# Minibinder substitutions against UPF0102 protein XF_0554

The target is the bacterial UPF0102 protein XF_0554.

Target sequence: MLNRRECGAAVEVAARRHLERAGLRWLASNVCFRGGELDLVMYDVMSVVFVEVRYRQQENHGSAAQSVDRRKRRKLVMAAQLFLQRHPFLAQVPCRFDVVEGAGRPLQLHWIRDAFRLDDC

Starting binder sequence: SLTEQEQFEDLELLRRILEIFKETGQVAPEKVRAALQQLKRQLENFAATSNYDPEAIAELKAIIEELLQ

Computed backbone of the complex, before any changes:
Amino acid sequence: MLNRRECGAAVEVAARRHLERAGLRWLASNVCFRGGELDLVMYDVMSVVFVEVRYRQQENHGSAAQSVDRRKRRKLVMAAQLFLQRHPFLAQVPCRFDVVEGAGRPLQLHWIRDAFRLDDC
Amino acid sequence: SLTEQEQFEDLELLRRILEIFKETGQVAPEKVRAALQQLKRQLENFAATSNYDPEAIAELKAIIEELLQ
């Protein structure tokens, strides 16, 4: 049986693979800035996609946008802006935020595309 | 300042980005060209100020030059 830290890492790996099977290209994982972290950064046809990966026990409570509170969204937006400043080539490409929620045993993944935008804070 | 490991990781990320653009052709409008030229200058400055592998930097520059054609 995996502990919580190992389950979180397993969910992130599963999320990356799920997105890759859908045609997205992996750019980076676990990118840390002061005040925030980006779980996955992917590239999807003309878009940079910042992906928040979450694990929930077998419960489905509303949309992913509702489950990412306003403080967390602000931290993710700040981290994304710092990432784009550090990689200015990507700043010319549109971006979006997606959420992947993992739940249950066996693990089920729910991908919510375009869960929020930079200006939703 | 960035550690050598962080500089290496940034350059490997950059390589992945540039290879995607090369393979897809989907991200080569005029506004991206200015960003590519700025990136090329940043690589030249990085090569002049670090002990990062100059052959790896030259390979990245060559990809950028191909994309700019």

All structures and binding effects here are computed predictions, not measurements.

## E to F at position 6, I to K at position 20

Is this design an upgrade over the starting binder, the initial baseline? No, it is a predicted downgrade.

In the baseline, binder I20 rests against target R25 and Y43, while binder E6 only grazes target R86. The variant cannot be placed reliably. A lysine near the target's positive R25 may be unfavorable, but neither substitution is tested alone.

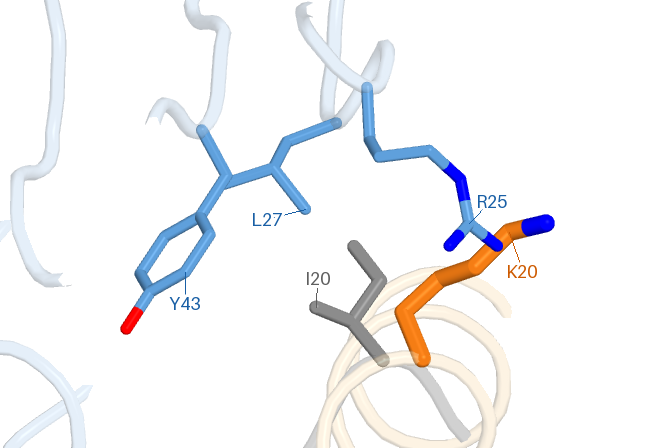
I to K at position 20, overlaid on the baseline pose near target R25, L27 and Y43, with the old side chain gray, the new orange and target residues blue. Only one of the repeated predictions is pictured each time, with dashes for its possible hydrogen bonds; the text goes by what most predictions agree on, which may be fewer bonds.

## R to I at position 16, K to T at position 31

Can this variant out-bind the baseline? No, it is predicted to fall short.

Binder R16 lies against target W26 and hydrogen-bonds to the backbone of target L27, whereas binder K31 scarcely reaches target Q92. Isoleucine's side chain cannot hydrogen-bond, a plausible cost, though the variant's pose is uncertain.

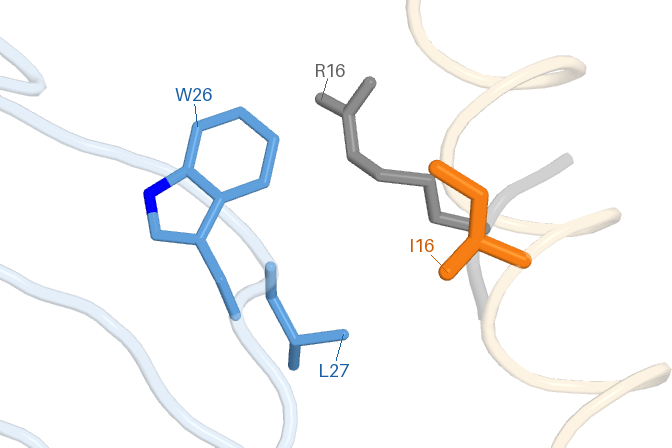
R to I at position 16, beside target W26 and L27.

## L to T at position 13, L to V at position 18

Could these substitutions give the binder a tighter hold? Yes, a far tighter predicted hold, and both enter the baseline.

Binder L13 touches target L27, F83 and H87. Threonine stays against both rings and hydrogen-bonds to the L27 backbone. Binder V18 meets target F89, where leucine has no steady contact. Binder I17 also gains target H87, and binder F21 gains target L90. A small polar side chain may suit the accessible backbone, although the credit belongs to the pair.

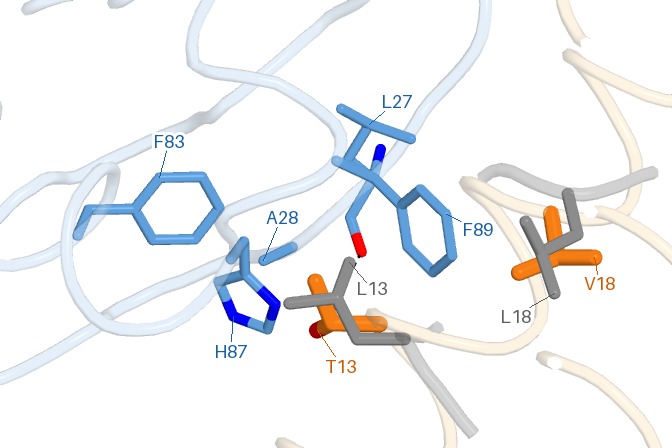
L to T at position 13 and L to V at position 18, with target L27, F83, H87 and F89.

## R to F at position 16, I to N at position 17

Does this design leave binding intact? No, it severely impairs predicted binding.

In the baseline, binder R16 hydrogen-bonds to the target's L27 backbone, and binder I17 nestles among target L27, H87 and L90. No dependable pose emerges for the variant. Phenylalanine's ring cannot donate that bond, and polar asparagine probably suits the leucine-lined patch poorly.

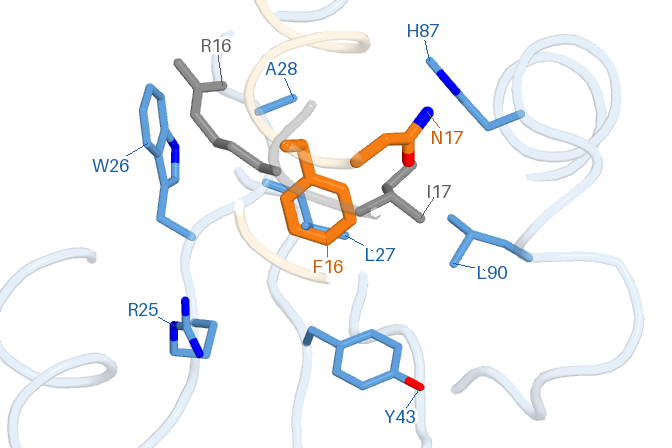
R to F at position 16 and I to N at position 17, overlaid on the baseline pose near target W26, L27, H87 and L90.

## T to M at position 13, Q to I at position 26

Does this variant lose affinity for the target? Yes, predicted affinity drops sharply.

Binder M13 touches target L27, A28, F83 and H87 but lacks threonine's backbone hydrogen bond. In the binder's loop, Q26 hydrogen-bonds to target Y43 and touches target M46, while isoleucine finds no steady partner. The pose shifts, and the new nonpolar contacts apparently fail to replace the polar ones.

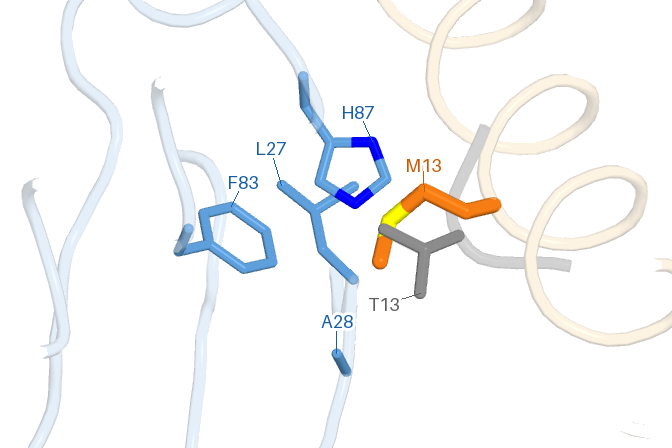
T to M at position 13, with target L27, A28, F83 and H87.

## I to M at position 17, E to D at position 23

Is this pair an upgrade over the baseline? No, it is a large computed downgrade.

Binder M17 keeps target L90 but gives up isoleucine's contacts with L27 and H87. Binder D23 preserves the salt bridge to target R25, while binder Q26 loses its hydrogen bond to target Y43. Flexible methionine may fill the site less well than branched isoleucine, though the shorter acid could also contribute.

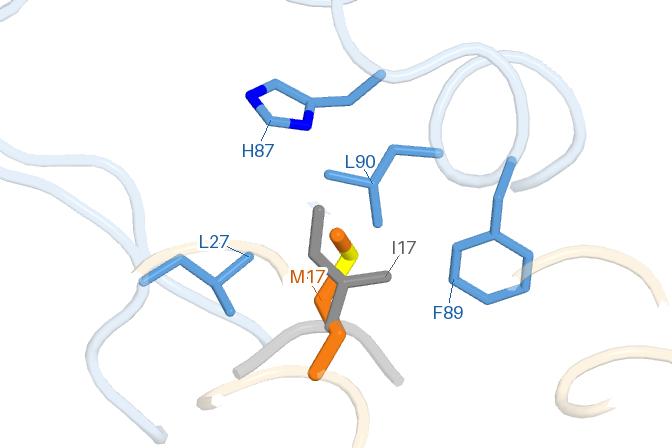
I to M at position 17, with target L27, H87, F89 and L90.

## T to L at position 13, I to W at position 17

Can this design out-bind the baseline? No, it is expected to fall far short.

Returning to leucine removes the hydrogen bond to the target's L27 backbone. Binder W17 reaches target L27, Y43, F89 and L90, but the pose shifts and binder F21 leaves F89 and L90. The bulky indole may be displacing its neighbors.

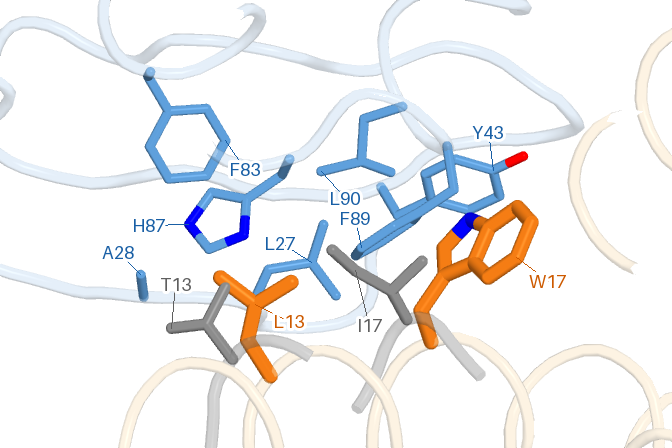
T to L at position 13 and I to W at position 17, with target L27, Y43, F83, F89 and L90.

## D to F at position 10, F to K at position 21

Could this pair tighten the binder's hold? No, the modelled hold is far looser.

Binder D10 forms a salt bridge with target R86, and binder F21 sits against target Y43, F89 and L90. The variant has no trustworthy pose, but removing a paired charge and putting a charge into a hydrophobic patch are both likely costs.

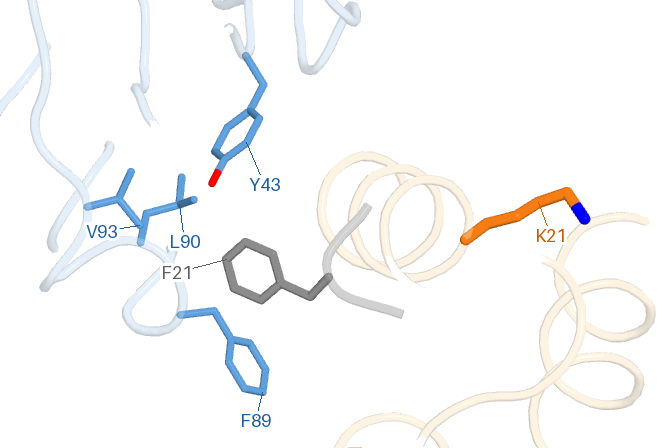
F to K at position 21, overlaid on the baseline pose near target Y43, F89, L90 and V93.

## R to K at position 16, Q to M at position 26

Do these substitutions leave binding intact? No, predicted binding suffers greatly.

Binder K16 keeps arginine's contacts with target W26 and L27, hydrogen bond included. Binder M26 still touches target M46 but no longer bonds to Y43, and binder F21 loses target L90. The missing glutamine amide may matter, although lysine could share the responsibility.

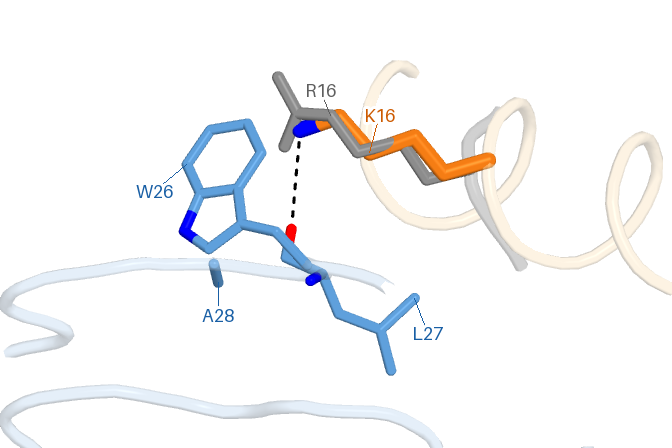
R to K at position 16, beside target W26, L27 and A28.

## I to Y at position 20, F to L at position 21

Does this design lose affinity? Yes, it is predicted to bind more weakly.

Binder Y20 meets target R25 and Y43, as isoleucine does. Binder L21 retains target Y43 and F89 but misses L90, and binder L14 loses target F89. Leucine may cover this patch less fully than phenylalanine's ring.

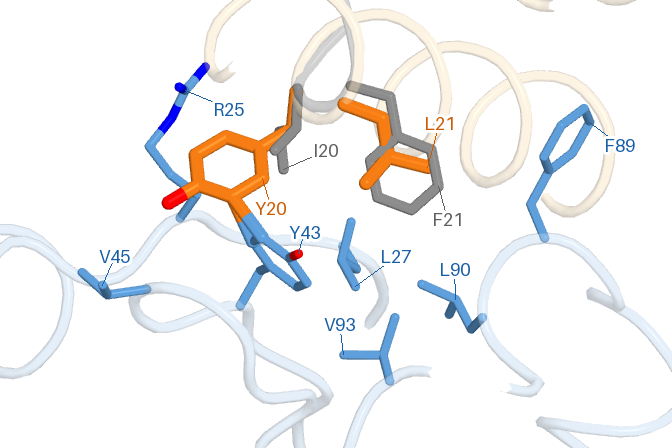
I to Y at position 20 and F to L at position 21, with target R25, Y43, F89 and L90.

## I to M at position 17, A to F at position 35

Does this variant show enhanced affinity over the baseline? No, computed affinity is greatly diminished.

Binder I17 fits against target L27, H87 and L90, while A35, on the binder's second helix, touches target F89. Methionine may fit poorly, or phenylalanine may crowd F89, but the pose is too uncertain to tell.

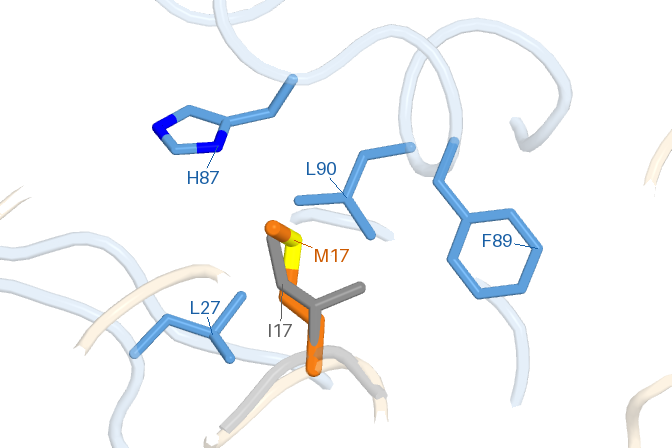
I to M at position 17, near target L27, H87, F89 and L90.

## D to A at position 10, E to K at position 23

Is this design an upgrade for binding? No, it is a steep predicted downgrade.

Binder A10 cannot keep aspartate's salt bridge to target R86. Binder K23 replaces the bridge to target R25 with a nearby like charge. The pose shifts, and binder T13 loses its backbone hydrogen bond. The target's arginines appear to favor acidic partners.

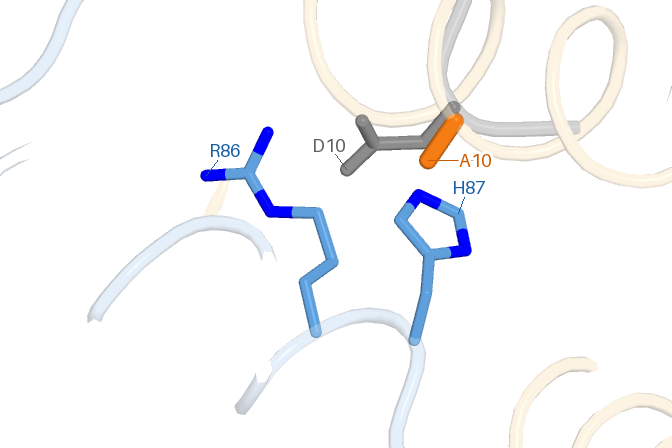
D to A at position 10, beside target R86 and H87.

## E to R at position 19, R to H at position 33

Can this variant out-bind the baseline? No, it falls far short in the prediction.

Neither position touches the target steadily, before or after. Elsewhere, binder T13 loses its hydrogen bond to target L27, and binder L36 replaces A35 against target F89. Direct contacts do not explain the result.

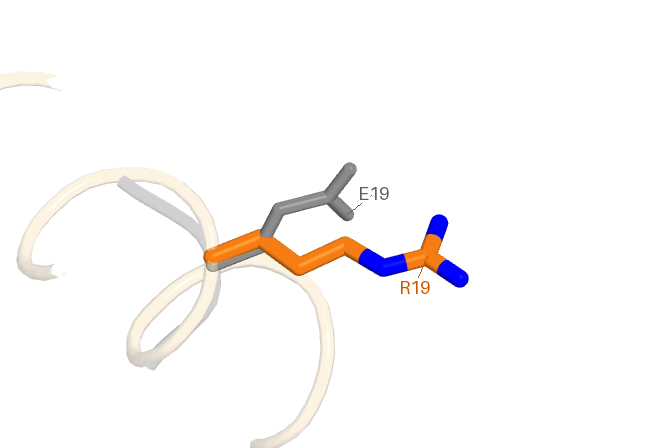
E to R at position 19, with no target residue close enough to draw.

## R to E at position 16, K to H at position 31

Could this design grip the target more tightly? No, its predicted grip is much looser.

The binder adopts a different pose. Its E16 abandons arginine's contacts with target W26 and L27 for a salt bridge to R25 and a hydrogen bond to Y43. Binder H31 touches target P94, where lysine has no steady partner. These new contacts apparently cannot make up for the lost arrangement.

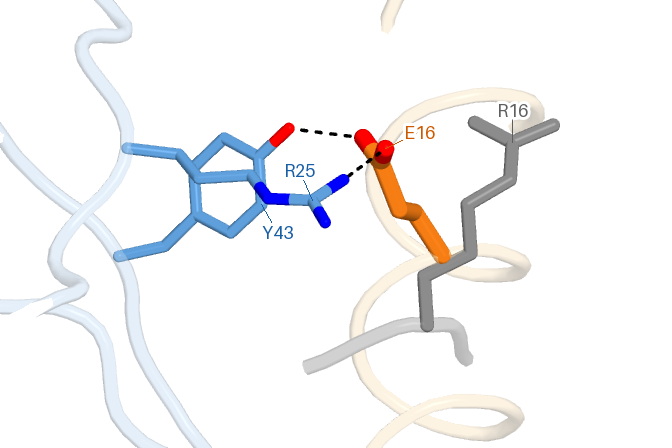
R to E at position 16, with the old binder overlaid on the new pose near target R25 and Y43.

## T to I at position 13, Q to Y at position 26

Does this pair leave binding intact? No, modelled binding is badly impaired.

Binder I13 touches target A28, F83 and H87, and binder Y26 touches target M46, but the hydrogen bonds these positions make to target L27 and Y43 disappear. Isoleucine branches like threonine yet lacks its hydroxyl, which hints that shape alone is insufficient.

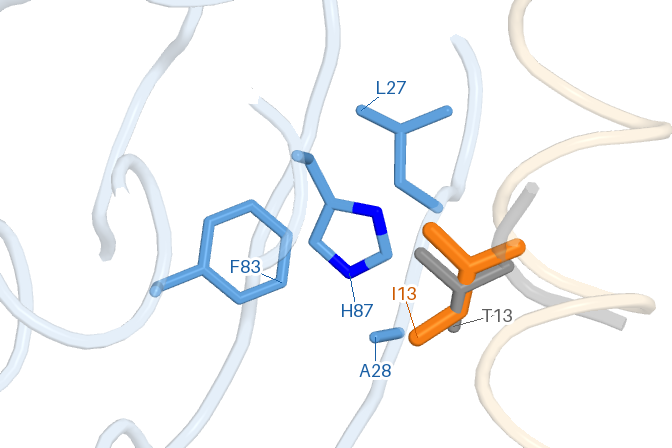
T to I at position 13, with target L27, A28, F83 and H87.

## L to S at position 14, A to M at position 35

Does this variant lose affinity for the target? No, it gains predicted affinity, and both substitutions are kept.

Both positions touch target F89 before and after. Binder L2 gains target R86, binder T13 adds packing against target L27, and binder F21 trades target L90 for V93. Shrinking one side chain while lengthening the other may seat F89 better, though their separate effects are unknown.

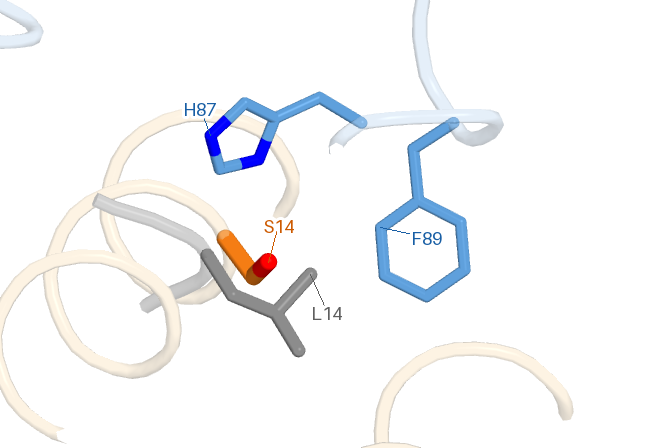
L to S at position 14, beside target H87 and F89.

## What the target wants from a binder

The best design combines L to T at position 13, L to S at position 14, L to V at position 18 and A to M at position 35. It is predicted to bind far better than the start, with a confidently modelled interface.

Final binder sequence: SLTEQEQFEDLETSRRIVEIFKETGQVAPEKVRAMLQQLKRQLENFAATSNYDPEAIAELKAIIEELLQ

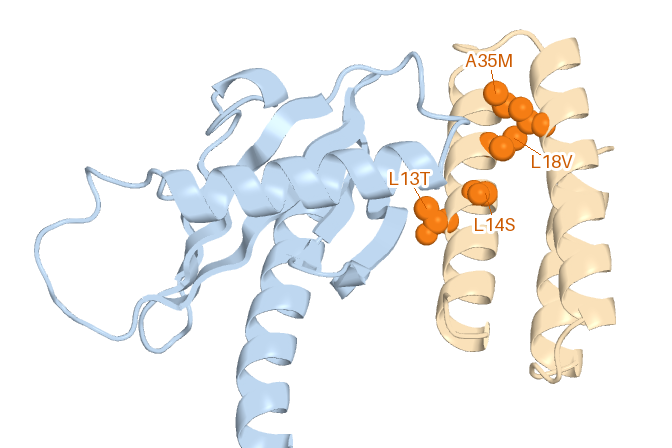
The final complex, with the target pale blue, the binder pale orange and side chains that differ from the start as orange spheres.

The predictions favor an interface carried by the binder's first helix, with hydrophobic I17, I20 and F21 covering the target surface around L27, Y43, F89 and L90. On either side, acidic binder residues D10 and E23 pair with target R86 and R25. Binder T13 and R16 supply hydrogen bonds to the target's L27 backbone, and the binder's loop residue Q26 bonds to target Y43. Around target F89, the favored binder combination is small S14 and V18 with a longer M35.

Because substitutions come in pairs, each single-position preference is an inference. The predictions argue against positive charges at binder positions 20, 21 and 23, losing the acid at 10, replacing R16 or I17, and trading the hydrogen-bonding side chains at 13 and 26 for hydrophobic bulk.